A glutamate, its charge set right beside two greasy valines, sat on a loop of our target, a glycolipid-binding domain-containing protein.

Here was the target: MKQRNILWKGTGDYCTLENCMVTMGERVNTVSAIVLGVIDNVPFRVNYILHADAKWRTTSFEVSYQLHNNLHKVNYSIDPKGNWTNKGIQYPLYCECAAVDISVTPFTNTLAVKSLELKAGESKTITVLYIDVVEHQTSVQTQTYTRLNENTYRFETADKSFTADIIFDDEGLVVNYPQLFERVYCG

And here was the starting antibody Fv: VH: EVQLLESGGGLVQPGGSLRLSCAASGITSISSRTMYWVRQAPGKGLEWIGSIRGNPYGFTYYADSAKGRFTISRDNSKNTLYLQMNSLRAEDTAVYYCARRQYDYWSHYFLWGQGTLVTVSS VL: DIQMTQSPSSLSASVGDRVTITCQASESIDDDNLAWYQQKPGKAPKLLIYRADDLESGVPSRFSGSGSGTDFTLTISSLQPEDFATYYCQQLPSYTNPPATFGGGTKVEIK

Predicted complex (target, then binder):
Amino acid sequence: MKQRNILWKGTGDYCTLENCMVTMGERVNTVSAIVLGVIDNVPFRVNYILHADAKWRTTSFEVSYQLHNNLHKVNYSIDPKGNWTNKGIQYPLYCECAAVDISVTPFTNTLAVKSLELKAGESKTITVLYIDVVEHQTSVQTQTYTRLNENTYRFETADKSFTADIIFDDEGLVVNYPQLFERVYCG
Amino acid sequence: EVQLLESGGGLVQPGGSLRLSCAASGITSISSRTMYWVRQAPGKGLEWIGSIRGNPYGFTYYADSAKGRFTISRDNSKNTLYLQMNSLRAEDTAVYYCARRQYDYWSHYFLWGQGTLVTVSS
Amino acid sequence: DIQMTQSPSSLSASVGDRVTITCQASESIDDDNLAWYQQKPGKAPKLLIYRADDLESGVPSRFSGSGSGTDFTLTISSLQPEDFATYYCQQLPSYTNPPATFGGGTKVEIK
């Protein structure tokens, strides 16, 4: 069983610091993190836990966040057929989502590149469940990843209104997300 | 104090184009929250026409009345939101407001701009 | 999309009257996402009530909001001359792509 502890600093419109622990097991990968931040002079805190299988396909996650003293939770289980459920209720609108994207962390970009297994020069468009903890919203979004070289992936929104060349290390962990996140520790 | 100021309205002929701007002043970032364009025809109610999500990605959404004709964009270096309107029709005559989605004390509401009038007529 | 039906579309009332305006959603909504705005001629809308029943700072206490689920009400307990305006309810969803949905408006005229 292999563990990594990563700290990321947010560099965009909000100040964040994330402590992310990744535990890689033979059949299960577990991610547990806390994000502390402020935006527009409003502090927030986020905890997330995510489970993935050996191929880094998400099997369950929970995002808990507190803003203005109210606690919110978003959690789902995803079966091998891609069915999303919460407490026995199915969410068919999410069936096309291949991943989750949590707004205040670059870890879910690691999740995407590990599960997509792109070759150099290859592009794939995926659909994700986007969880915006700052605006307290979820939505279904389309994103394109292109592997530019061994450690750099171009991320693009569907209309290309946002593009970033994200730098990963050899384990697929984000090192630099231009304008949004910078890694400050990995051990 | 946070303020939003629209500009670029005026008289334009049917089939014409116009670009509206919305400049944010003070400490408000155009890119930190969802921004909206809402219009109000003379004597009519408020109509959402489109939005652009806050960071990190800026996803855009449009009402059916705007799809294919209107484009929302922003320039973070100028802290300015834009609405490009093409193929204008008489029914596009309205006051156009920009608005910023506020999330304060777990509620969602708008911080409104002052509005700019667009008149589409021959 | 959620539709917001607001009634009445207009009303006339005297200074001192109690005025009630209703807003009905086509399906149950989170009352944290419901707001009421006042709009005077030539001006942008002004926030009065957020979270269905919370009064915005600086808004007179004669304004109040109530309701949950599908049925929401704005009340002016004693109408004043400056309350001549059009009033809108708004719903701003948290679970879907984000259209803002407005009621049709209620024009309040002083007799």
């Amino acid at each position: 069983m292999k563990q990594r502890n990563i700290l990321w600093k947010g560099t965009g419109d909000y100040c964040t610091l994330e402590n992310c622990m990744v535990t890689m097991g033979e059949r299960v990968n577990t991610v547990s993190a806390i994000v502390l931040g402020v935006i527009d002079n409003v502090p927030f805190r986020v905890n997330y836990i995510l489970h993935a299988d050996a191929k880094w396909r998400t099997t369950s996650f929970e995002v808990s966040y507190q803003l203005h003293n109210n606690l919110h939770k978003v959690n789902y289980s995803i079966d091998p057929k891609g069915n999303w459920t919460n407490k026995g209720i199915q969410y068919p609108l999410y069936c096309e989502c291949a991943a989750v994207d949590i707004s205040v962390t670059p870890f879910t970009n690691t999740l995407a590149v590990k599960s997509l297994e792109l070759k150099a020069g290859e592009s794939k468009t995926i659909t994700v469940l986007y969880i915006d903890v700052v605006e307290h919203q979820t939505s279904v979004q389309t994103q394109t990843y292109t592997r530019l070289n061994e450690n750099t992936y171009r991320f693009e929104t569907a209309d290309k209104s946002f593009t970033a060349d994200i730098i990963f290390d050899d384990e697929g962990l984000v090192v630099n997300y231009p304008q949004l996140f910078e890694r400050v520790y990995c051990g | 104090e946070v303020q939003l100021l629209e500009s670029g309205g005026g008289l334009v002929q049917p089939g014409g184009s116009l670009r509206l701007s919305c400049a944010a002043s003070g400490i408000t970032s155009i890119s930190s929250r969802t921004m909206y364009w809402v219009r109000q025809a003379p004597g009519k109610g408020l109509e959402w026409i489109g939005s652009i999500r806050g960071n990190p990605y800026g996803f855009t959404y449009y009402a059916d009345s705007a799809k294919g004709r209107f484009t929302i964009s922003r320039d973070n270096s100028k802290n300015t939101l834009y609405l490009q309107m093409n193929s204008l029709r008489a029914e596009d005559t309205a006051v156009y407001y920009c608005a910023r989605r506020q999330y304060d004390y777990w509620s969602h509401y708008f911080l409104w701009g002052q509005g700019t009038l667009v008149t589409v007529s021959s | 999309d959620i539709q917001m039906t607001q009634s009445p579309s207009s009303l006339s009332a005297s200074v001192g009257d109690r005025v009630t305006i209703t807003c009905q959603a086509s399906e149950s909504i989170d009352d944290d996402n419901l707001a009421w705005y006042q709009q005077k001629p030539g001006k942008a809308p002004k926030l009065l009530i957020y979270r269905a029943d919370d009064l915005e700072s600086g808004v007179p206490s004669r304004f109040s909001g109530s309701g949950s689920g599908t049925d929401f009400t704005l009340t002016i307990s004693s109408l004043q001359p400056e309350d001549f305006a059009t009033y809108y309810c708004q719903q701003l969803p948290s679970y879907t792509n984000p259209p803002a949905t407005f009621g049709g408006g209620t024009k309040v005229e002083i007799k």

Every structure, and every verdict on whether binding rose, fell or held, came from computation rather than measurement. Numbering ran sequentially along each chain, not by an antibody scheme. I'll call binder residues heavy or light; all others are the target's. The best design at any moment served as the reference, on which the next trial was built.

Trial 1 made heavy R33L/Y105F, in CDR-H1 and CDR-H3. The starting design had no reliable pose, so the original contacts were unknown. The mutant was expected to bind less avidly than the reference. It could not be placed either, leaving the loss unexplained.

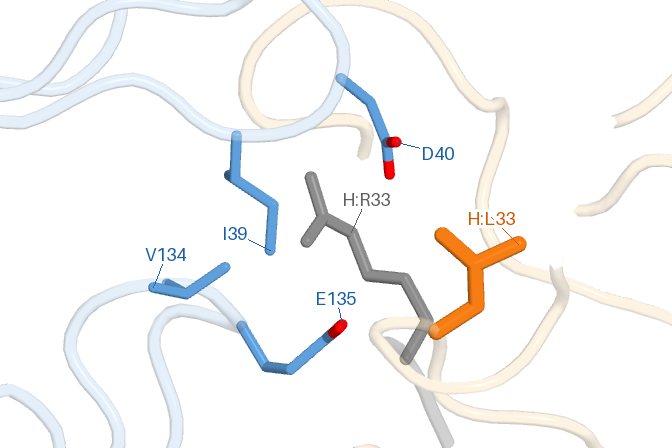
Heavy R33L near Asp40 and Glu135, with the old side chain gray, the new one orange and target residues blue. Throughout, dashed lines are the polar contacts of just the one model drawn; the text counts only contacts that most of the models share.

Trial 2 exchanged aromatics in CDR-H2 and CDR-H3 with heavy F59Y/W106Y, again without known starting contacts. Binding was computed to be tighter, and this became the reference. A pose emerged: heavy Tyr59 lay against Gln141 and Thr157 and hydrogen-bonded to the Thr142 backbone, while heavy Tyr106 met Asn70 and His72. Tyrosine's hydroxyl may have suited these polar patches, though neither replacement was tested alone.

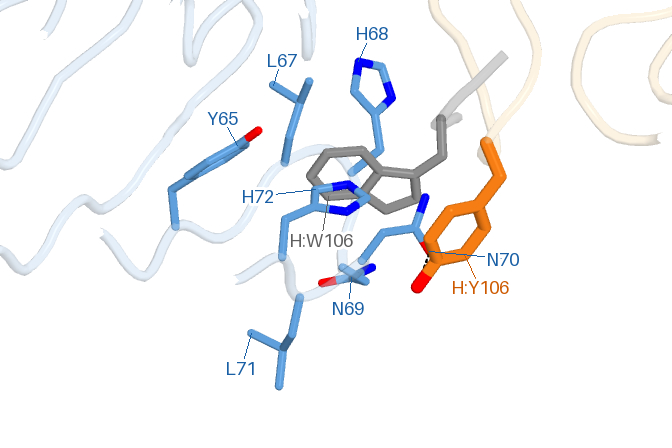
Heavy W106Y near Asn70 and His72.

Trial 3 combined heavy N55W/R100N with light Y95M. Heavy Asn55 had hydrogen-bonded to Asp13, Tyr14 and Tyr130, heavy Arg100 had formed a salt bridge with Asp40, and light Tyr95 had grazed Thr138. Predicted affinity went down. The tryptophan reached a hydrophobic patch including Tyr14, Ile39 and Phe181, and the methionine met Thr138, but heavy Asn100 found no lasting partner. The added packing probably could not repay the lost polar bonds.

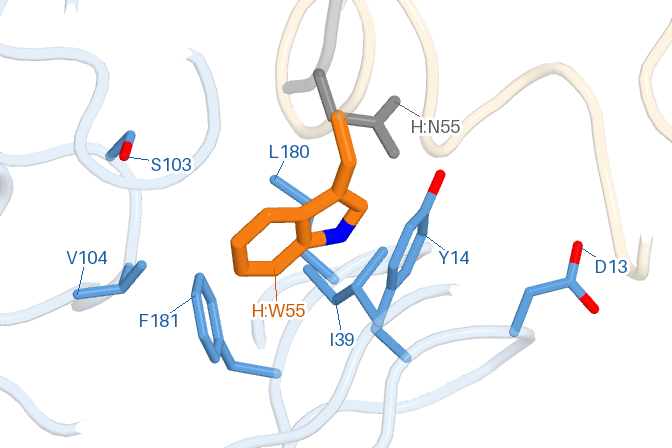
Heavy N55W among Tyr14, Ile39, Leu180 and Phe181.

Trial 4 was heavy S31K/P56Y/H108Q. The proline had rested on Leu180, while the serine only brushed Asp13 and the histidine skimmed Glu135 through Gln137. Modelled engagement persisted essentially unchanged, and the reference stayed. Heavy Tyr56 added backbone hydrogen bonds at Asp13 and Tyr14, but heavy Asn55 lost its bond to Asp13, so gains and losses may have cancelled.

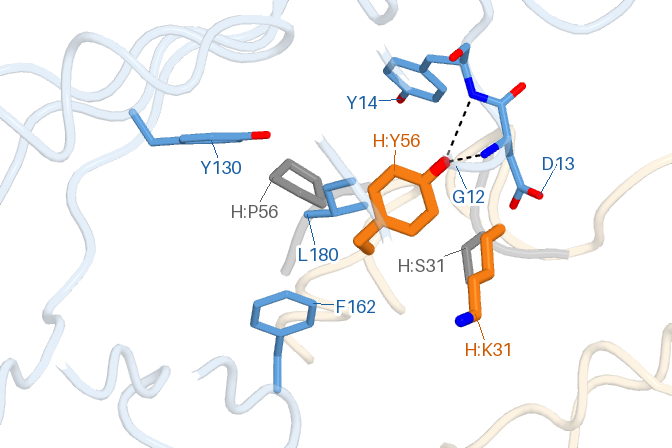
Heavy S31K/P56Y near Asp13, Tyr14 and Leu180.

Trial 5 made heavy P56R/Y103I. The proline had touched Leu180; the tyrosine had lain against Leu67, His72 and His136, hydrogen-bonding to His72. This mutant was predicted to bind far less avidly. No dependable pose remained. A charge beside Leu180 or the missing aromatic ring could have been responsible.

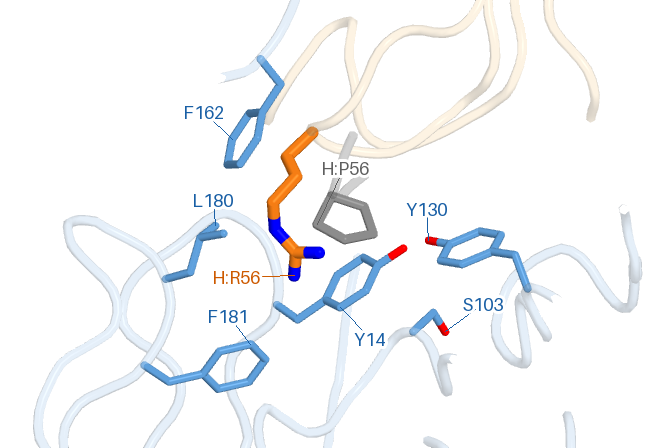
Heavy P56R near Tyr14, Phe162 and Leu180.

Trial 6 replaced two arginines through heavy R53K/R101D. The first had paired with Asp132 and hydrogen-bonded to Ser139, and both had touched Gln137. Computed binding was about the same, so neither replacement was kept. Heavy Lys53 bridged to both Asp132 and Glu135, perhaps offsetting repulsion between heavy Asp101 and Glu135.

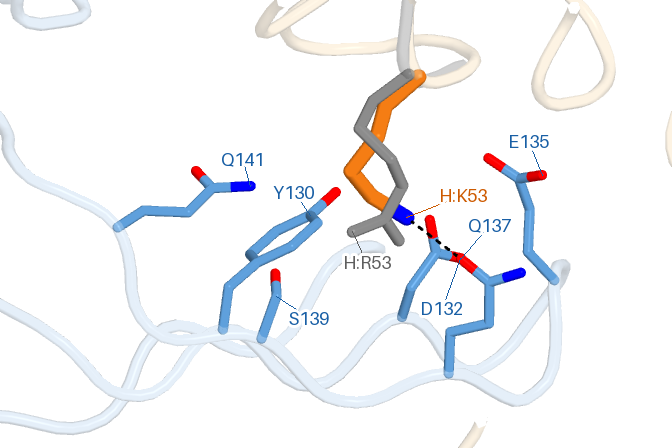
Heavy R53K near Asp132, Glu135 and Gln137.

Trial 7 introduced heavy Y59H/Y106L, where one tyrosine had contacted Gln141, Thr142 and Thr157, and the other Asn70 and His72. Predicted affinity went up, giving a new reference. Heavy His59 hydrogen-bonded to Gln141 and Asp159, and heavy Leu106 kept hold of Asn70. Elsewhere, heavy Ser31 and heavy Ser32 gained bonds to Asp13, although the Asp132 salt bridge went. A compact, polar ring plausibly fitted the Gln141 patch better, but the credit belonged to the pair.

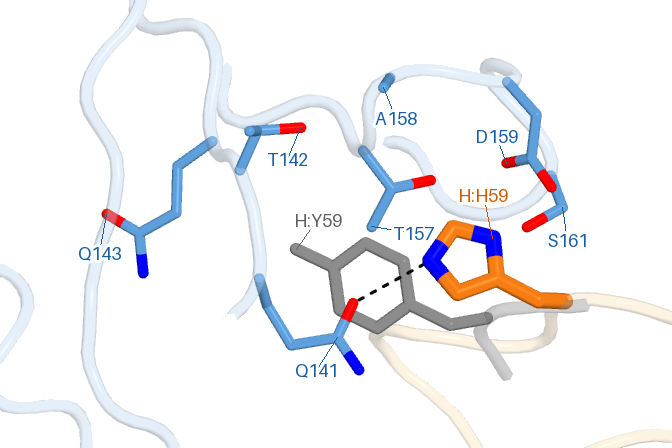
Heavy Y59H near Gln141, Thr157 and Asp159.

Trial 8 paired heavy G58L with light S94R. The glycine had just reached Asp159 and Ser161, and the serine His136 through Thr138. Modelled engagement waned sharply, and no convincing complex formed. Lightly touching positions may still have had little room for bulk, or CDR-H2 may have needed glycine's flexibility.

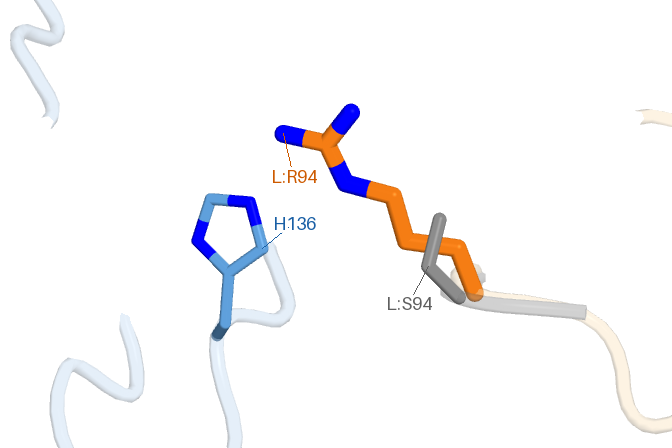
Light S94R near His136.

Trial 9 joined heavy D104S/Y105T to light T96S. The aspartate had leaned on His68, the tyrosine had grazed it, and the threonine had brushed Thr138. The mutant was expected to bind far more avidly, and it became the reference. The new heavy residues scarcely met the target, but the backbone of light Ser96 hydrogen-bonded to Gln137 and the Thr138 backbone. Heavy Tyr103 left His72 and His136 and gained Ile39, while heavy Arg101 caught the Glu135 backbone. Together, the smaller side chains probably let neighbouring residues settle closer.

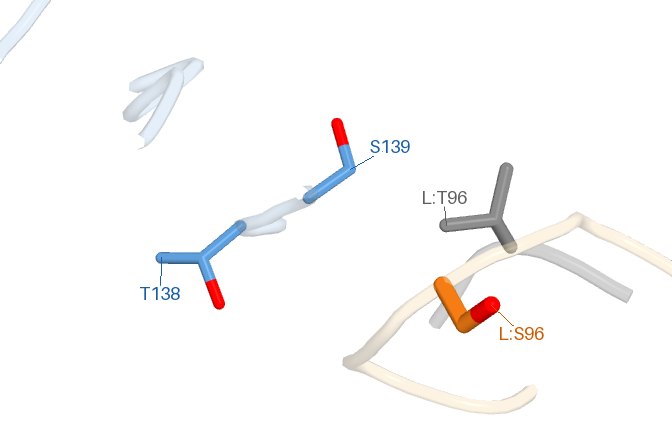
Light T96S near Thr138 and Ser139.

Trial 10 made heavy T34A/S107Y. The threonine had held Glu135 through both backbone and side chain; the serine had no consistent partner. The computation gave much weaker binding and no trustworthy pose. Losing a hydroxyl at Glu135 and crowding CDR-H3 were both plausible causes.

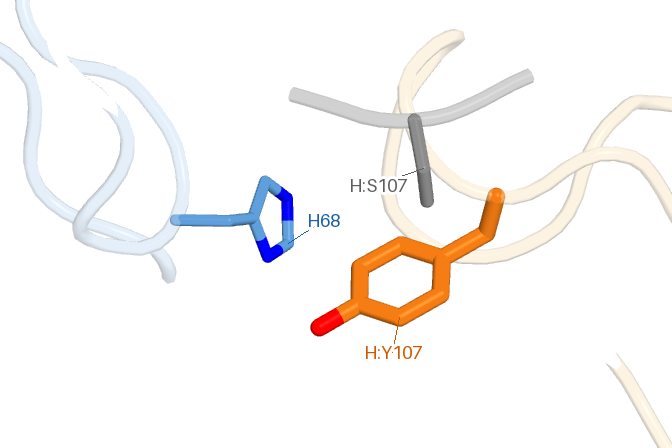
Heavy S107Y near His68.

Trial 11 combined heavy P56S/Q102G with light Y95P. By now heavy Pro56 sat against Phe155 and Phe162, and light Tyr95 against the target's Tyr94 and Thr138; heavy Gln102 had no stable contact. Predicted affinity fell steeply, and the binder could not be reliably placed. Moving prolines and adding a glycine may have reshaped the loops as well as removing packing.

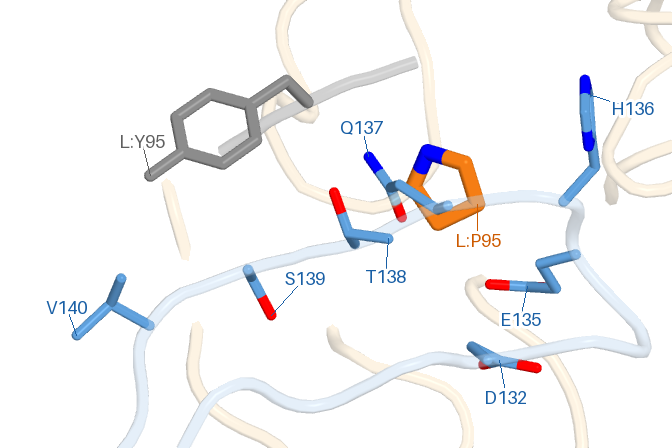
Light Y95P, laid onto the earlier design's pose, near Gln137 and Thr138.

Trial 12 was heavy H59Y/S107Y. The histidine had hydrogen-bonded to Gln141, and the serine had lacked a regular contact. Engagement waned greatly in the model. Heavy Tyr59 kept the Gln141 bond and heavy Tyr107 found no partner, but heavy Arg101 lost Glu135 and heavy Tyr57 lost Phe155. The added bulk seemed to act by displacing neighbours.

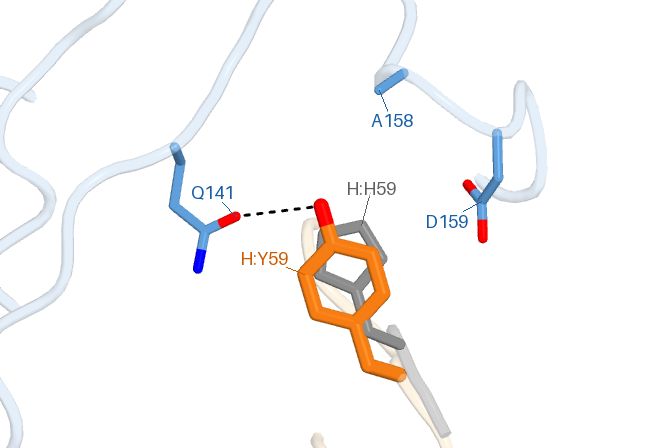
Heavy H59Y near Gln141 and Asp159.

Trial 13 made heavy T34A/P56S, replacing the threonine bonded to Glu135 and the proline against Phe155 and Phe162. The mutant was predicted to bind much less avidly, with no clear pose. At least one of those original side chains apparently mattered, though the pairing could not show which.

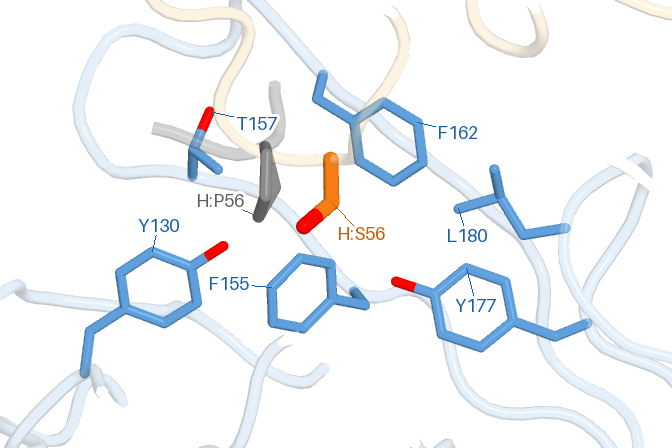
Heavy P56S near Phe155 and Phe162.

Trial 14 introduced heavy S107Y/Y109F, at two positions without persistent target contacts. Computed binding was far weaker. Heavy Tyr107 reached His136, but Glu135 lost its salt bridge with heavy Arg33 and its packing with heavy Arg101. Heavy S107Y had now accompanied three large losses, suggesting that bulk there disturbed the loop, although it had never been tested alone.

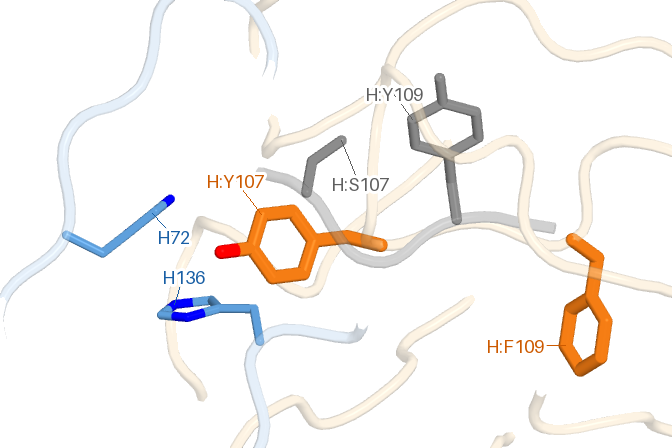
Heavy S107Y/Y109F near His72 and His136.

Trial 15 made heavy N55W/H59L, where the asparagine had touched Phe162 and the histidine had bonded to Gln141. Predicted affinity went down. The pose shifted: the tryptophan reached Tyr14 and Ile39, the leucine lay on Gln141 and Thr157 with no hydrogen bond, and heavy Ser32 released Asp13. New salt bridges from heavy Arg53 apparently did not compensate.

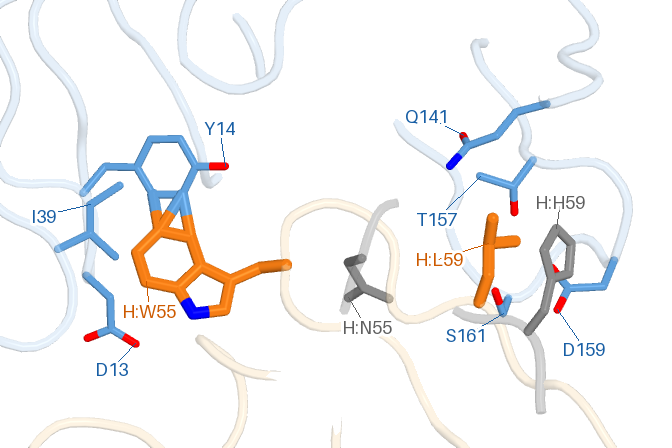
Heavy N55W/H59L near Tyr14, Ile39, Gln141 and Thr157.

Trial 16 was heavy Y57S/Y103L. The first tyrosine had hydrogen-bonded to the target's Asp101 and Gln143 while nestling against Tyr130 and Phe155. The second had lain among Ile39, Val42, Phe44, Leu67 and Val134. Modelled engagement waned severely. The serine touched Tyr130 and bonded to Gln141, and the leucine retained only Leu67 and Val134, so both sites were probably underfilled.

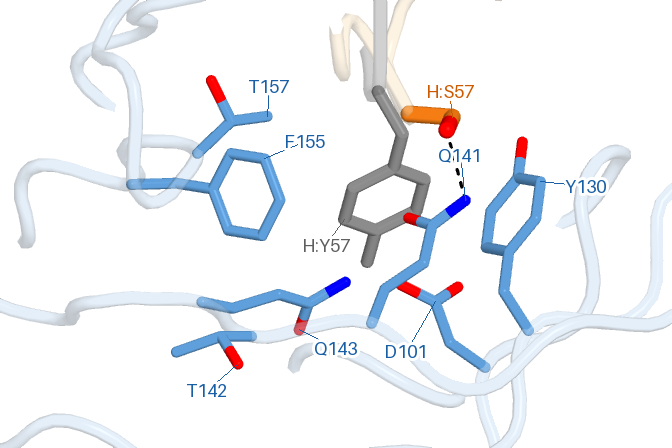
Heavy Y57S near the target's Asp101, Tyr130, Gln143 and Phe155.

Trial 17 paired heavy S104T with light Y95D. The serine had skimmed Val42, Leu67 and His68, and the tyrosine had rested on Tyr94 and Thr138. Binding was computed to be weaker. Heavy Thr104 met His68, but light Asp95 hardly reached Thr138, and light Ser96 lost its backbone pairing there. The ring may have helped hold CDR-L3 against that strand.

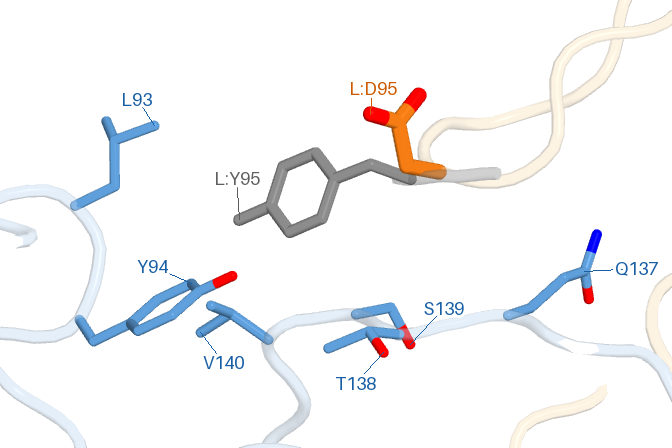
Light Y95D near the target's Tyr94 and Thr138.

The best design overall was therefore that of trial 9, predicted to bind far better than the start. It carried heavy F59H/D104S/Y105T/W106L and light T96S.

Here was its sequence: VH: EVQLLESGGGLVQPGGSLRLSCAASGITSISSRTMYWVRQAPGKGLEWIGSIRGNPYGHTYYADSAKGRFTISRDNSKNTLYLQMNSLRAEDTAVYYCARRQYSTLSHYFLWGQGTLVTVSS VL: DIQMTQSPSSLSASVGDRVTITCQASESIDDDNLAWYQQKPGKAPKLLIYRADDLESGVPSRFSGSGSGTDFTLTISSLQPEDFATYYCQQLPSYSNPPATFGGGTKVEIK

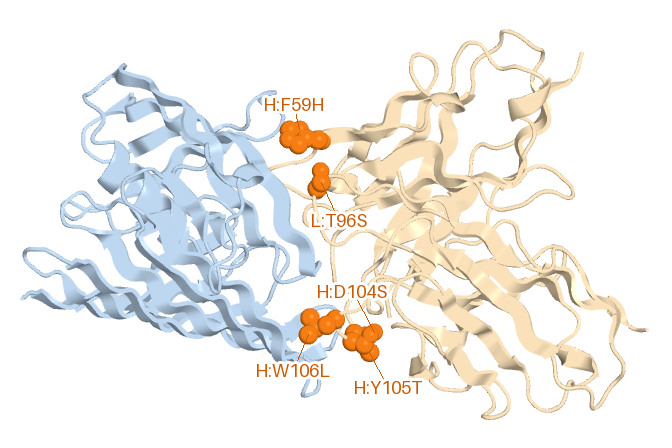
The final complex, with the target pale blue, the binder pale orange and side chains differing from the start as orange spheres.

So what did this target want? The predictions favored two tyrosine anchors: heavy Tyr57, with its ring by Tyr130 and Phe155 and its bonds to Asp101 and Gln143, and heavy Tyr103, in the hydrophobic patch around Phe44. They favored cations and hydroxyls facing the acids, with heavy Arg33, Thr34 and Arg101 at Glu135, heavy Arg33 and Arg100 at Asp40, and the CDR-H1 serines at Asp13. Around these, they favored heavy Pro56 against the phenylalanines, a polar heavy His59 at Gln141, an aromatic light Tyr95, and small residues at heavy 104 and 105 and light 96, with CDR-L3 pairing backbone to backbone with Thr138.

They disfavored variants with bulk at heavy 55, 58 or 107 or light 94, serine or arginine at heavy 56, alanine at heavy 34, or trimmed anchors. Because the replacements always came in groups, each of those preferences remained an inference.